The binder, an antibody Fv, covered a largely helical surface of a bacterial DUF86 domain-containing protein, where exposed hydrophobic side chains lay beside lysines, arginines and several acidic residues. Structures and changes in binding were all computed predictions, not measurements.

Target sequence: MLRYNKDKVSKLIFEMQKALNRLDSISKIEKEEFLSNPDKIDSAKYNFILAIESAIDICNHTISHNGFRPPQDYADTFKVLAEQGILQEDFVNNLRNMVKFRNRLLFDFKK

Starting Fv: VH: QVQLQESGAEVMKPGASVKISCKATGYTFVISFMEWMKQRPGGGLEYIGEIIPILNNIYYNEKFKGKATFTADTSSNTAYMQLSSLTSEDSAVYYCARDQDGRQYWGQGTTLTVSS VL: DIELTQSPATLSVTPGDSVSLSCRASQSILDYLHWYQQKSHEPPRLLIKYANQLVSGIPSRFSGSGSGTDFTLSINSVETEDFGMYFCGQDYGLTVTFGGGTKLEIK

Structure prediction before any mutation:
């Protein structure tokens, strides 16, 4: 049985859902309007980062509250959960791709 | 069934520019990377950079900044790489690849020959 | 940039032999190491992803091991279609890099 703080996990889920709702609203913008609007593009990038970071934070919270081995970086976070049988390997690979995407977006913002 | 189809071989003069295309089929546009690679004869692979077409998010390997320019046309699922100020050192095979799970999908390669 | 050093540069074997190819990274890349086969005039073909995950459709005589900085591709009982170039590649860093390759050739 996984141990976790319900209030902290609920807050992280709420932040994730808020970012996803923003992305959903942005996805309804006409394509040419979106691509011509740097503010909308930057908002999409920011909300992707926020959603992905919320998911990572839920995983880190789960790891720390269950005494699993400490991860070496974000991608190792998912590997730790796979070691415990909580995540399947194919899903971990999807999550690694998501972290790579987030890292590229962060690099672009720092420019 | 993901497929990447590159444009045909090019023979160019020094100083010219060339635009190589890579048309993707068999997938929906989601958060995806399109990568570009260079391979000189008898040599290893070099990463040029990548684009996320929907967000127009581009990363160039420092070695290729100013040499390569990426664009994409999301309506035709086609990525483009322009190489400028061509020299004989640009003679190579150029690949596009989809950066997902170790790059299972590669274009067939575009051979560029730069000669006077 | 993260350097990948492959050894040996050339490996001459007889079909039926078992072989191991080495790839060493200049810093830890965890398991973000992928193995490719390349035959003349063809694009690279992905064999192993994430150090040890066999790609669907690749023969089970191929296997990968290692993590951190030292990685190995093993081919159990080499077949005639296995001769060609083998590359390792990493995508742990922002800039993707590849090893110089190992040529597997018939003795």
């Amino acid at each position: 049985m996984l141990r976790y703080n319900k209030d902290k996990v609920s807050k992280l889920i709420f932040e994730m859902q808020k970012a996803l709702n923003r992305l959903d609203s942005i996805s309804k913008i006409e394509k040419e309007e979106f691509l011509s609007n740097p503010d909308k593009i930057d908002s999409a990038k920011y909300n992707f980062i926020l959603a992905i970071e919320s998911a990572i934070d839920i995983c880190n919270h789960t790891i720390s509250h269950n005494g699993f081995r400490p991860p070496q970086d974000y991608a190792d976070t998912f590997k730790v959960l796979a070691e415990q049988g909580i995540l399947q390997e194919d899903f971990v690979n999807n999550l690694r791709n998501m972290v790579k995407f987030r890292n590229r977006l962060l690099f672009d913002f720092k420019k | 069934q993901v497929q990447l189809q590159e444009s045909g071989a090019e023979v160019m003069k020094p100083g010219a520019s060339v635009k190589i295309s890579c048309k993707a089929t068999g997938y929906t546009f989601v958060i995806s990377f399109m990568e570009w690679m260079k391979q000189r004869p008898g040599g290893g692979l070099e990463y040029i950079g990548e684009i996320i077409p929907i967000l127009n998010n581009i990363y160039y390997n420092e070695k290729f900044k100013g040499k390569a320019t990426f664009t994409a046309d999301t309506s035709s699922n086609t990525a483009y790489m322009q190489l400028s100020s061509l020299t004989s050192e640009d003679s190579a095979v150029y690949y596009c690849a989809r950066d997902q799970d170790g790059r299972q999908y590669w274009g067939q390669g575009t051979t560029l020959t730069v000669s006077s | 940039d993260i350097e990948l050093t492959q050894s040996p540069a050339t490996l001459s074997v007889t079909p039926g032999d078992s072989v191991s190819l080495s790839c060493r990274a200049s810093q830890s890349i965890l398991d973000y190491l992928h193995w490719y086969q390349q035959k003349s005039h063809e694009p690279p073909r992905l064999l192993i992803k994430y150090a040890n995950q066999l790609v669907s459709g690749i023969p089970s005589r191929f296997s990968g091991s290692g993590s951190g900085t030292d990685f190995t591709l093993s081919i159990n009982s080499v077949e005639t279609e296995d001769f060609g170039m083998y590359f390792c590649g990493q995508d742990y860093g922002l800039t993707v890099t590849f090893g110089g390759g190992t040529k597997l050739e018939i003795k």

HC and LC mark the binder's heavy and light chains, each numbered sequentially; residues without either label belong to the target.

## Step 1: HC E50D and L55F

With HC E50D and L55F, both in CDR-H2, predicted binding was much stronger. HC Asp50 kept the salt bridge to Arg104 that glutamate had made. HC Phe55 retained leucine's contacts with Lys45, Phe48, Phe101 and Leu105 and also reached Ile41 and Ala44, suggesting fuller coverage of this mostly hydrophobic patch. Their separate contributions were unresolved here, and both entered the baseline.

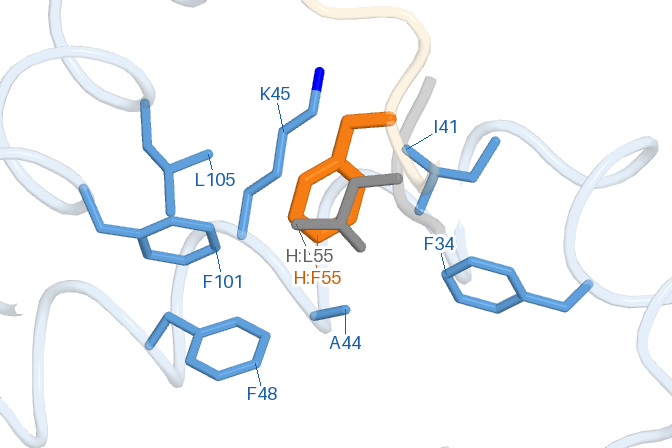
HC L55F is shown with target Ile41, Ala44, Phe48 and Phe101, with the old side chain gray, the new one orange and target residues blue. Only one of the repeated predictions is pictured each time, with dashes for its possible hydrogen bonds; only those that persist from model to model count as bonds in the text.

## Step 2: HC I52L and LC Y92E

Combining HC I52L with LC Y92E made predicted binding much weaker. In CDR-H2, leucine kept isoleucine's contact with Phe101 but lost Arg104. In CDR-L3, glutamate placed a negative charge near Asp73, which tyrosine had only grazed. Either poorer packing or repulsion could have been responsible, and neither substitution was kept.

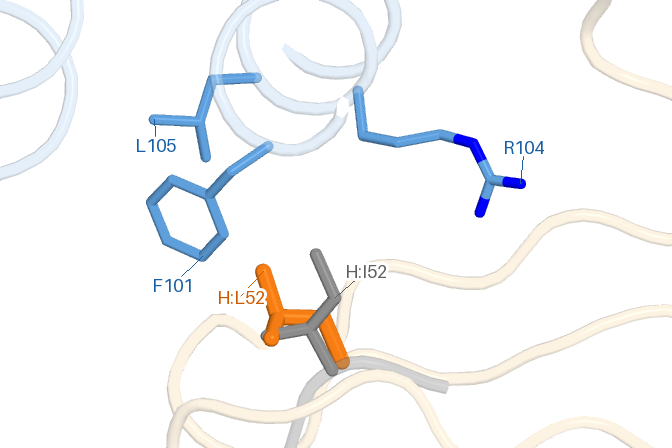
HC I52L is shown with target Phe101, Arg104 and Leu105.

## Step 3: HC F55L

The reversion HC F55L weakened predicted binding. Leucine touched only Phe34 and Phe101, whereas the ring had spanned the patch from Ile41 to Leu105. This isolated a benefit of phenylalanine, probably its broader packing, and it stayed.

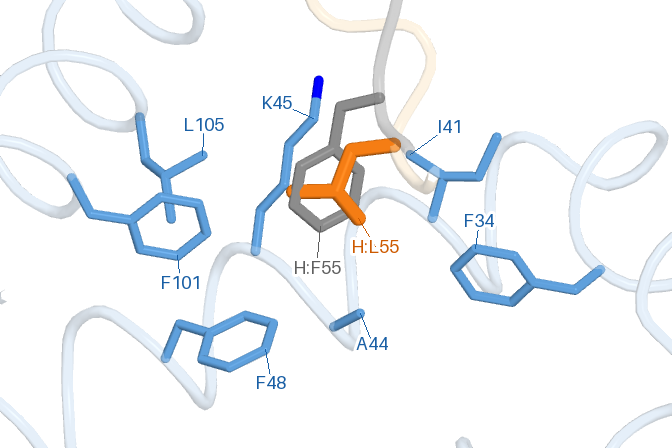
HC F55L is shown with target Phe34, Ile41, Phe48, Phe101 and Leu105.

## Step 4: HC F55E

After HC F55E, predicted binding was about the same. Glutamate gave up most of the ring's packing and lay near the like charges of Asp42 and Asp108, but still touched Ile41 and formed a salt bridge with Lys45. That ion pair may have offset the losses. The baseline kept phenylalanine.

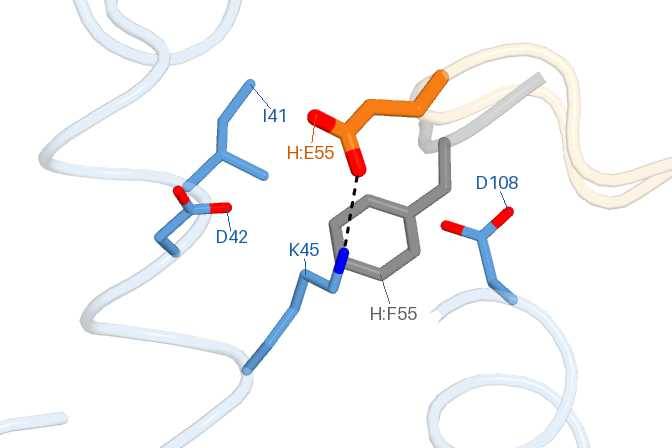
HC F55E is shown with target Ile41, Asp42, Lys45 and Asp108, with the old binder laid onto the new pose.

## Step 5: HC D50E and Q100V

Much weaker predicted binding followed HC D50E and Q100V. HC Glu50 still paired with Arg104, but HC Ile52 and Asn57 lost contacts with that arginine, perhaps because the longer acid shifted it. In CDR-H3, valine lost glutamine's marginal contact with Asn97. The effects could not be separated, and both substitutions were dropped.

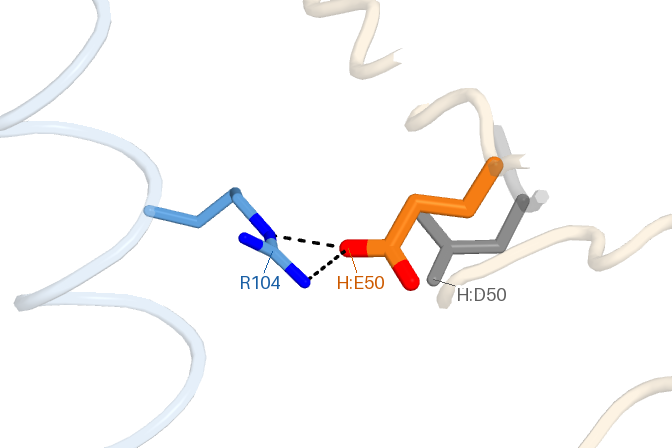
HC D50E is shown with target Arg104.

## Step 6: HC D101T and LC Y32M

Predicted binding weakened with HC D101T and LC Y32M. In CDR-H3, aspartate's hydrogen bond to Asn97 gave way to threonine resting against Asn93. In CDR-L1, tyrosine had brushed Ala75 and Arg96, while methionine found no stable partner. Either loss might have mattered, and the baseline was unchanged.

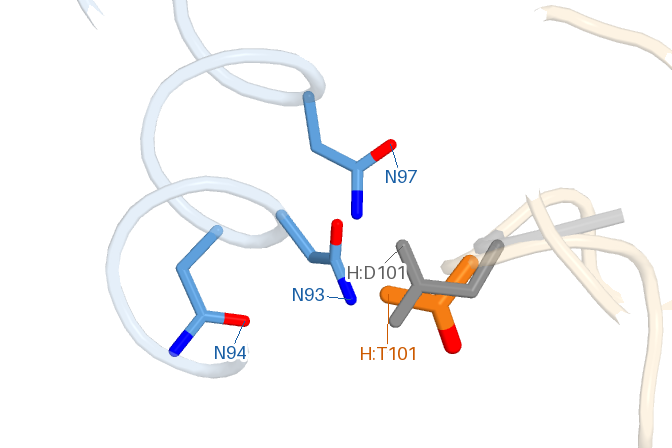
HC D101T is shown with target Asn93, Asn94 and Asn97.

## Step 7: HC N57T

HC N57T, in CDR-H2, gave stronger predicted binding. Asparagine's hydrogen bonds to Arg104 disappeared, but threonine lay against both Arg104 and Asp108, and HC Tyr59 gained contact with Arg104. The compact, branched side chain may have fitted well enough to outweigh the lost bonds. It joined the baseline.

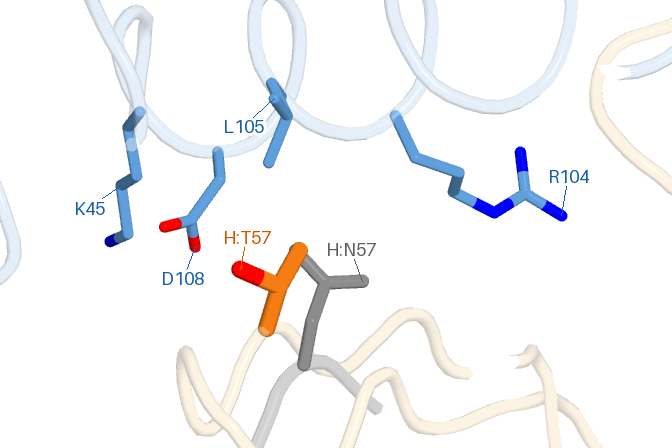
HC N57T is shown with target Lys45, Arg104, Leu105 and Asp108.

## Step 8: HC I31F and Y59H

Together, HC I31F and Y59H led to weaker predicted binding. In CDR-H1, phenylalanine met Phe48, where isoleucine had only skimmed Phe101. In CDR-H2, histidine kept tyrosine's contact with Arg104 but lost Phe107, and LC Leu94 lost a backbone hydrogen bond to Arg104. Neither substitution could be blamed alone, and neither was retained.

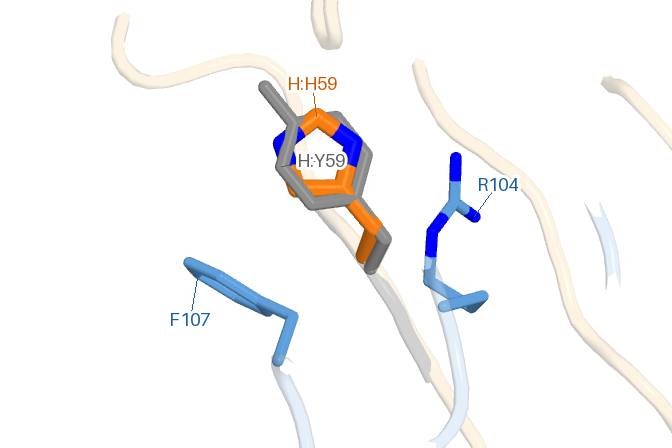
HC Y59H is shown with target Arg104 and Phe107.

## Step 9: LC Q53N

With LC Q53N, in CDR-L2, predicted binding became weaker. Glutamine had lain against Glu89 and hydrogen-bonded to Asn93, whereas asparagine scarcely reached Asn93. The same amide, one carbon shorter, apparently could not span the gap, and glutamine stayed.

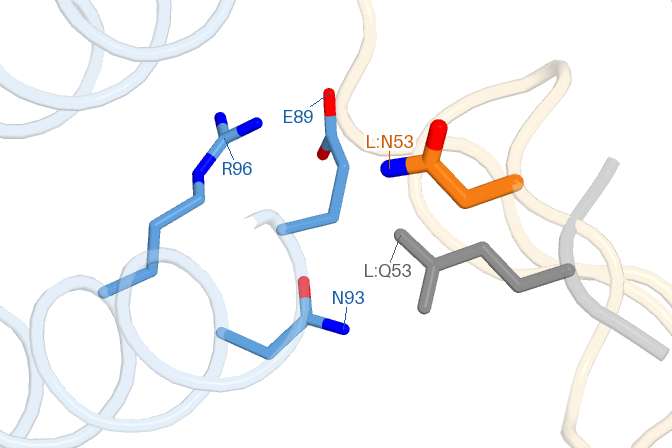
LC Q53N is shown with target Glu89, Asn93 and Arg96.

## Step 10: LC Y92N

LC Y92N strengthened predicted binding. Tyrosine had been hydrogen-bonded to Asp73 in this baseline, and asparagine made no lasting target contact. Instead, LC Tyr32 left Ala75 and Arg96 to bond with Asp73, and HC Ile54 gained contact with Leu35. The benefit therefore seemed indirect, possibly from room freed for neighbors. The substitution was carried forward.

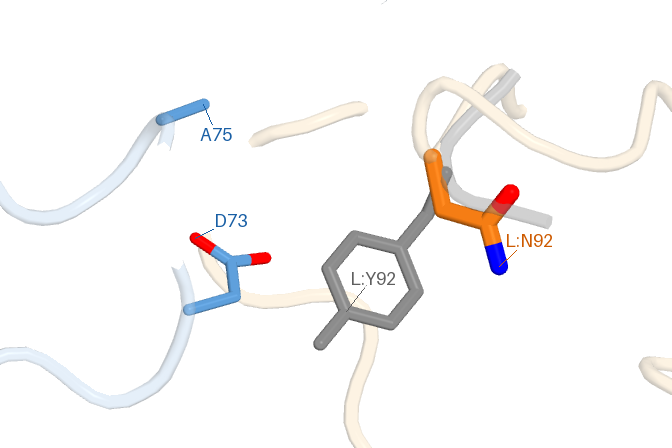
LC Y92N is shown with target Asp73 and Ala75.

## Step 11: HC D99S

HC D99S, in CDR-H3, left predicted binding essentially unchanged. A serine hydrogen bond to Lys100 replaced aspartate's salt bridge and packing. With HC Glu35 and LC Asp91 also pairing with that lysine, a neutral polar partner may have sufficed. Aspartate remained in the baseline.

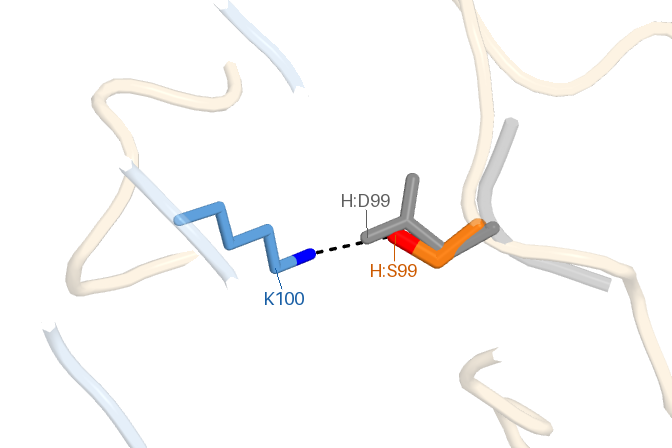
HC D99S is shown with target Lys100.

## Step 12: LC Y32K

Predicted binding was weaker after LC Y32K. Lysine formed a salt bridge with Asp73, replacing tyrosine's hydrogen bond and packing there. An exposed ion pair from a flexible side chain was perhaps worth less than the ring's fit, and tyrosine was retained.

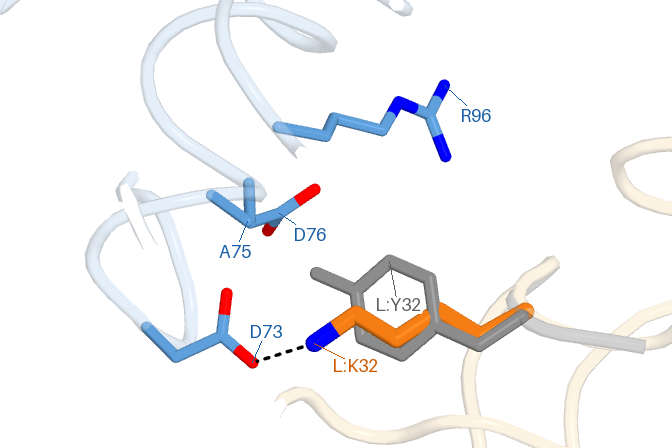
LC Y32K is shown with target Asp73, Ala75, Asp76 and Arg96.

## Step 13: LC L30Y

LC L30Y, in CDR-L1, resulted in weaker predicted binding. Tyrosine kept leucine's contact with Gln72 but exchanged Asp76 for Asp73, and HC Ile54 lost Leu35. The bulkier ring may have shifted the pose, although the contacts gave no clear cause. Leucine stayed.

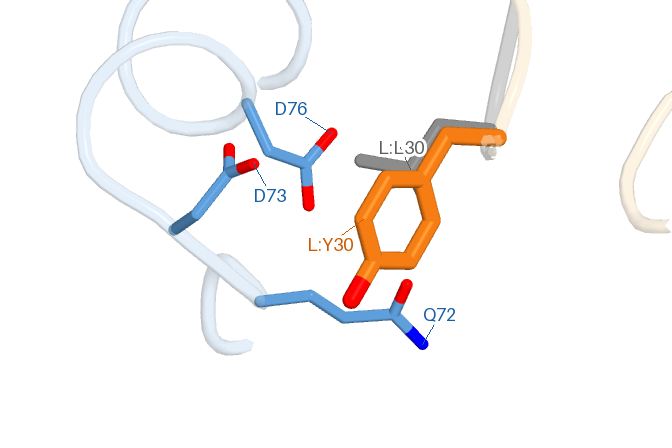
LC L30Y is shown with target Gln72, Asp73 and Asp76.

## Step 14: HC F55N

For HC F55N, predicted binding was far weaker. Asparagine touched Ile41 and Lys45 but lost Ala44, Phe48, Phe101 and Leu105. It offered neither the ring's hydrophobic coverage nor glutamate's charge pairing, which plausibly explained the large drop. It was not adopted.

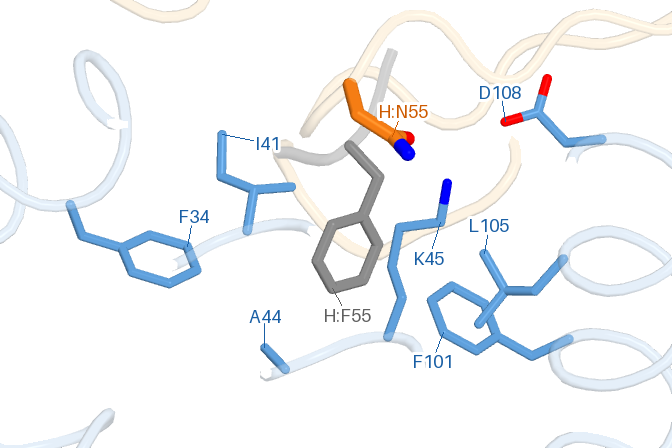
HC F55N is shown with target Ile41, Ala44, Lys45, Phe101 and Leu105.

## Step 15: LC D91S

LC D91S, in CDR-L3, made predicted binding much weaker. Aspartate had packed against Lys100 and formed a salt bridge with it; serine held no consistent contact. Unlike the serine in step 11, it supplied no replacement hydrogen bond, which may explain the contrast. The baseline kept aspartate.

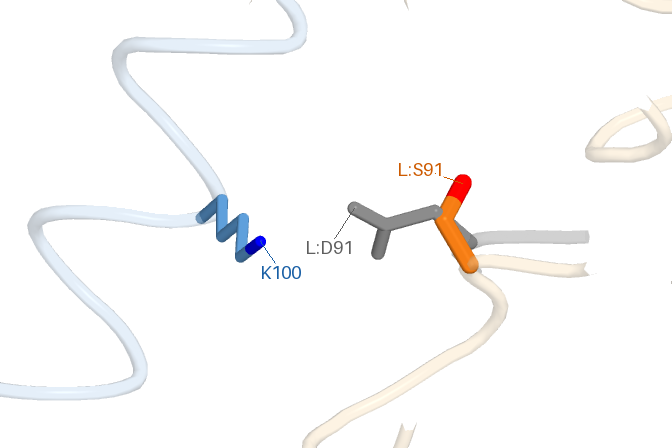
LC D91S is shown with target Lys100.

## Step 16: HC D50N

Predicted binding became much weaker with HC D50N. The salt bridge to Arg104 dwindled to a glancing contact, and HC Glu35 lost its bridge to Lys100. Because asparagine closely matches aspartate in size, the missing charge was the likely cause. The substitution was dropped.

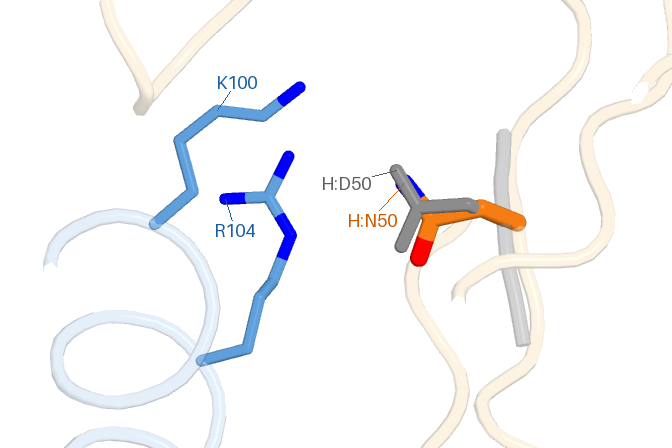
HC D50N is shown with target Lys100 and Arg104.

## Step 17: HC D50L

HC D50L gave far weaker predicted binding. Leucine rested against Arg104 but could not replace the salt bridge. HC Thr57 and Tyr59 lost contact with that arginine, and the HC Glu35 bridge to Lys100 broke. Nonpolar contact apparently could not stand in for the acid, which was kept.

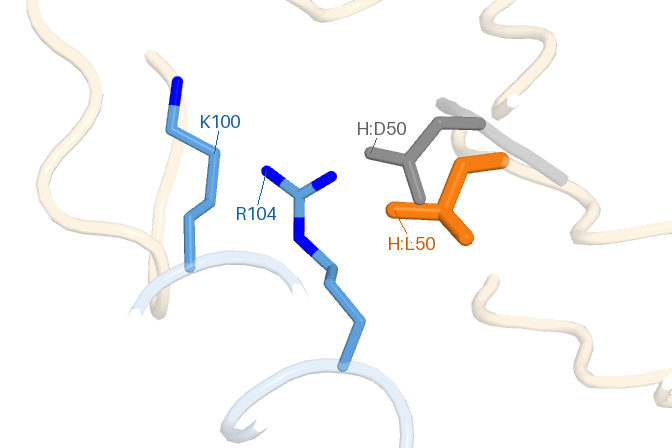
HC D50L is shown with target Lys100 and Arg104.

## Final design and interface preferences

The best design was the baseline from step 10, carrying HC E50D, L55F and N57T and LC Y92N. Its predicted binding was much stronger than that of the starting Fv, and its interface was modelled with confidence.

Final Fv: VH: QVQLQESGAEVMKPGASVKISCKATGYTFVISFMEWMKQRPGGGLEYIGDIIPIFNTIYYNEKFKGKATFTADTSSNTAYMQLSSLTSEDSAVYYCARDQDGRQYWGQGTTLTVSS VL: DIELTQSPATLSVTPGDSVSLSCRASQSILDYLHWYQQKSHEPPRLLIKYANQLVSGIPSRFSGSGSGTDFTLSINSVETEDFGMYFCGQDNGLTVTFGGGTKLEIK

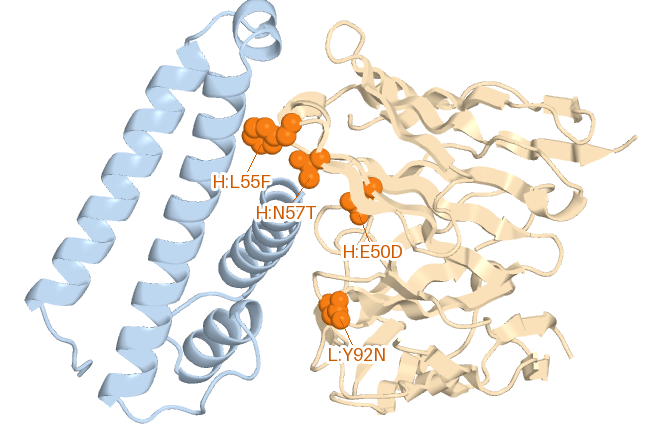
The whole final complex is shown with the target pale blue, the binder pale orange and side chains that differ from the start as orange spheres.

The predictions favored acidic partners for two basic target residues: HC Asp50 for Arg104 and LC Asp91 for Lys100. Neutral replacements at either position were costly, whereas HC Asp99 tolerated a hydrogen-bonding serine. Glutamate at HC position 50 fared poorly, though it was never isolated. Over the patch around Ile41, Phe48, Phe101 and Leu105, the predictions favored the broad ring of HC Phe55; glutamate paired with Lys45 did about as well, but leucine and especially asparagine did not.

Elsewhere, they favored compact HC Thr57 beside Arg104 and Asp108, the reach of LC Gln53 toward Glu89 and Asn93, and LC Tyr32 against Asp73, with leucine at LC position 30 and asparagine at LC position 92 preferred to tyrosine. They argued against shortening LC Gln53, trading LC Tyr32 for lysine and, less certainly, placing an acid beside Asp73.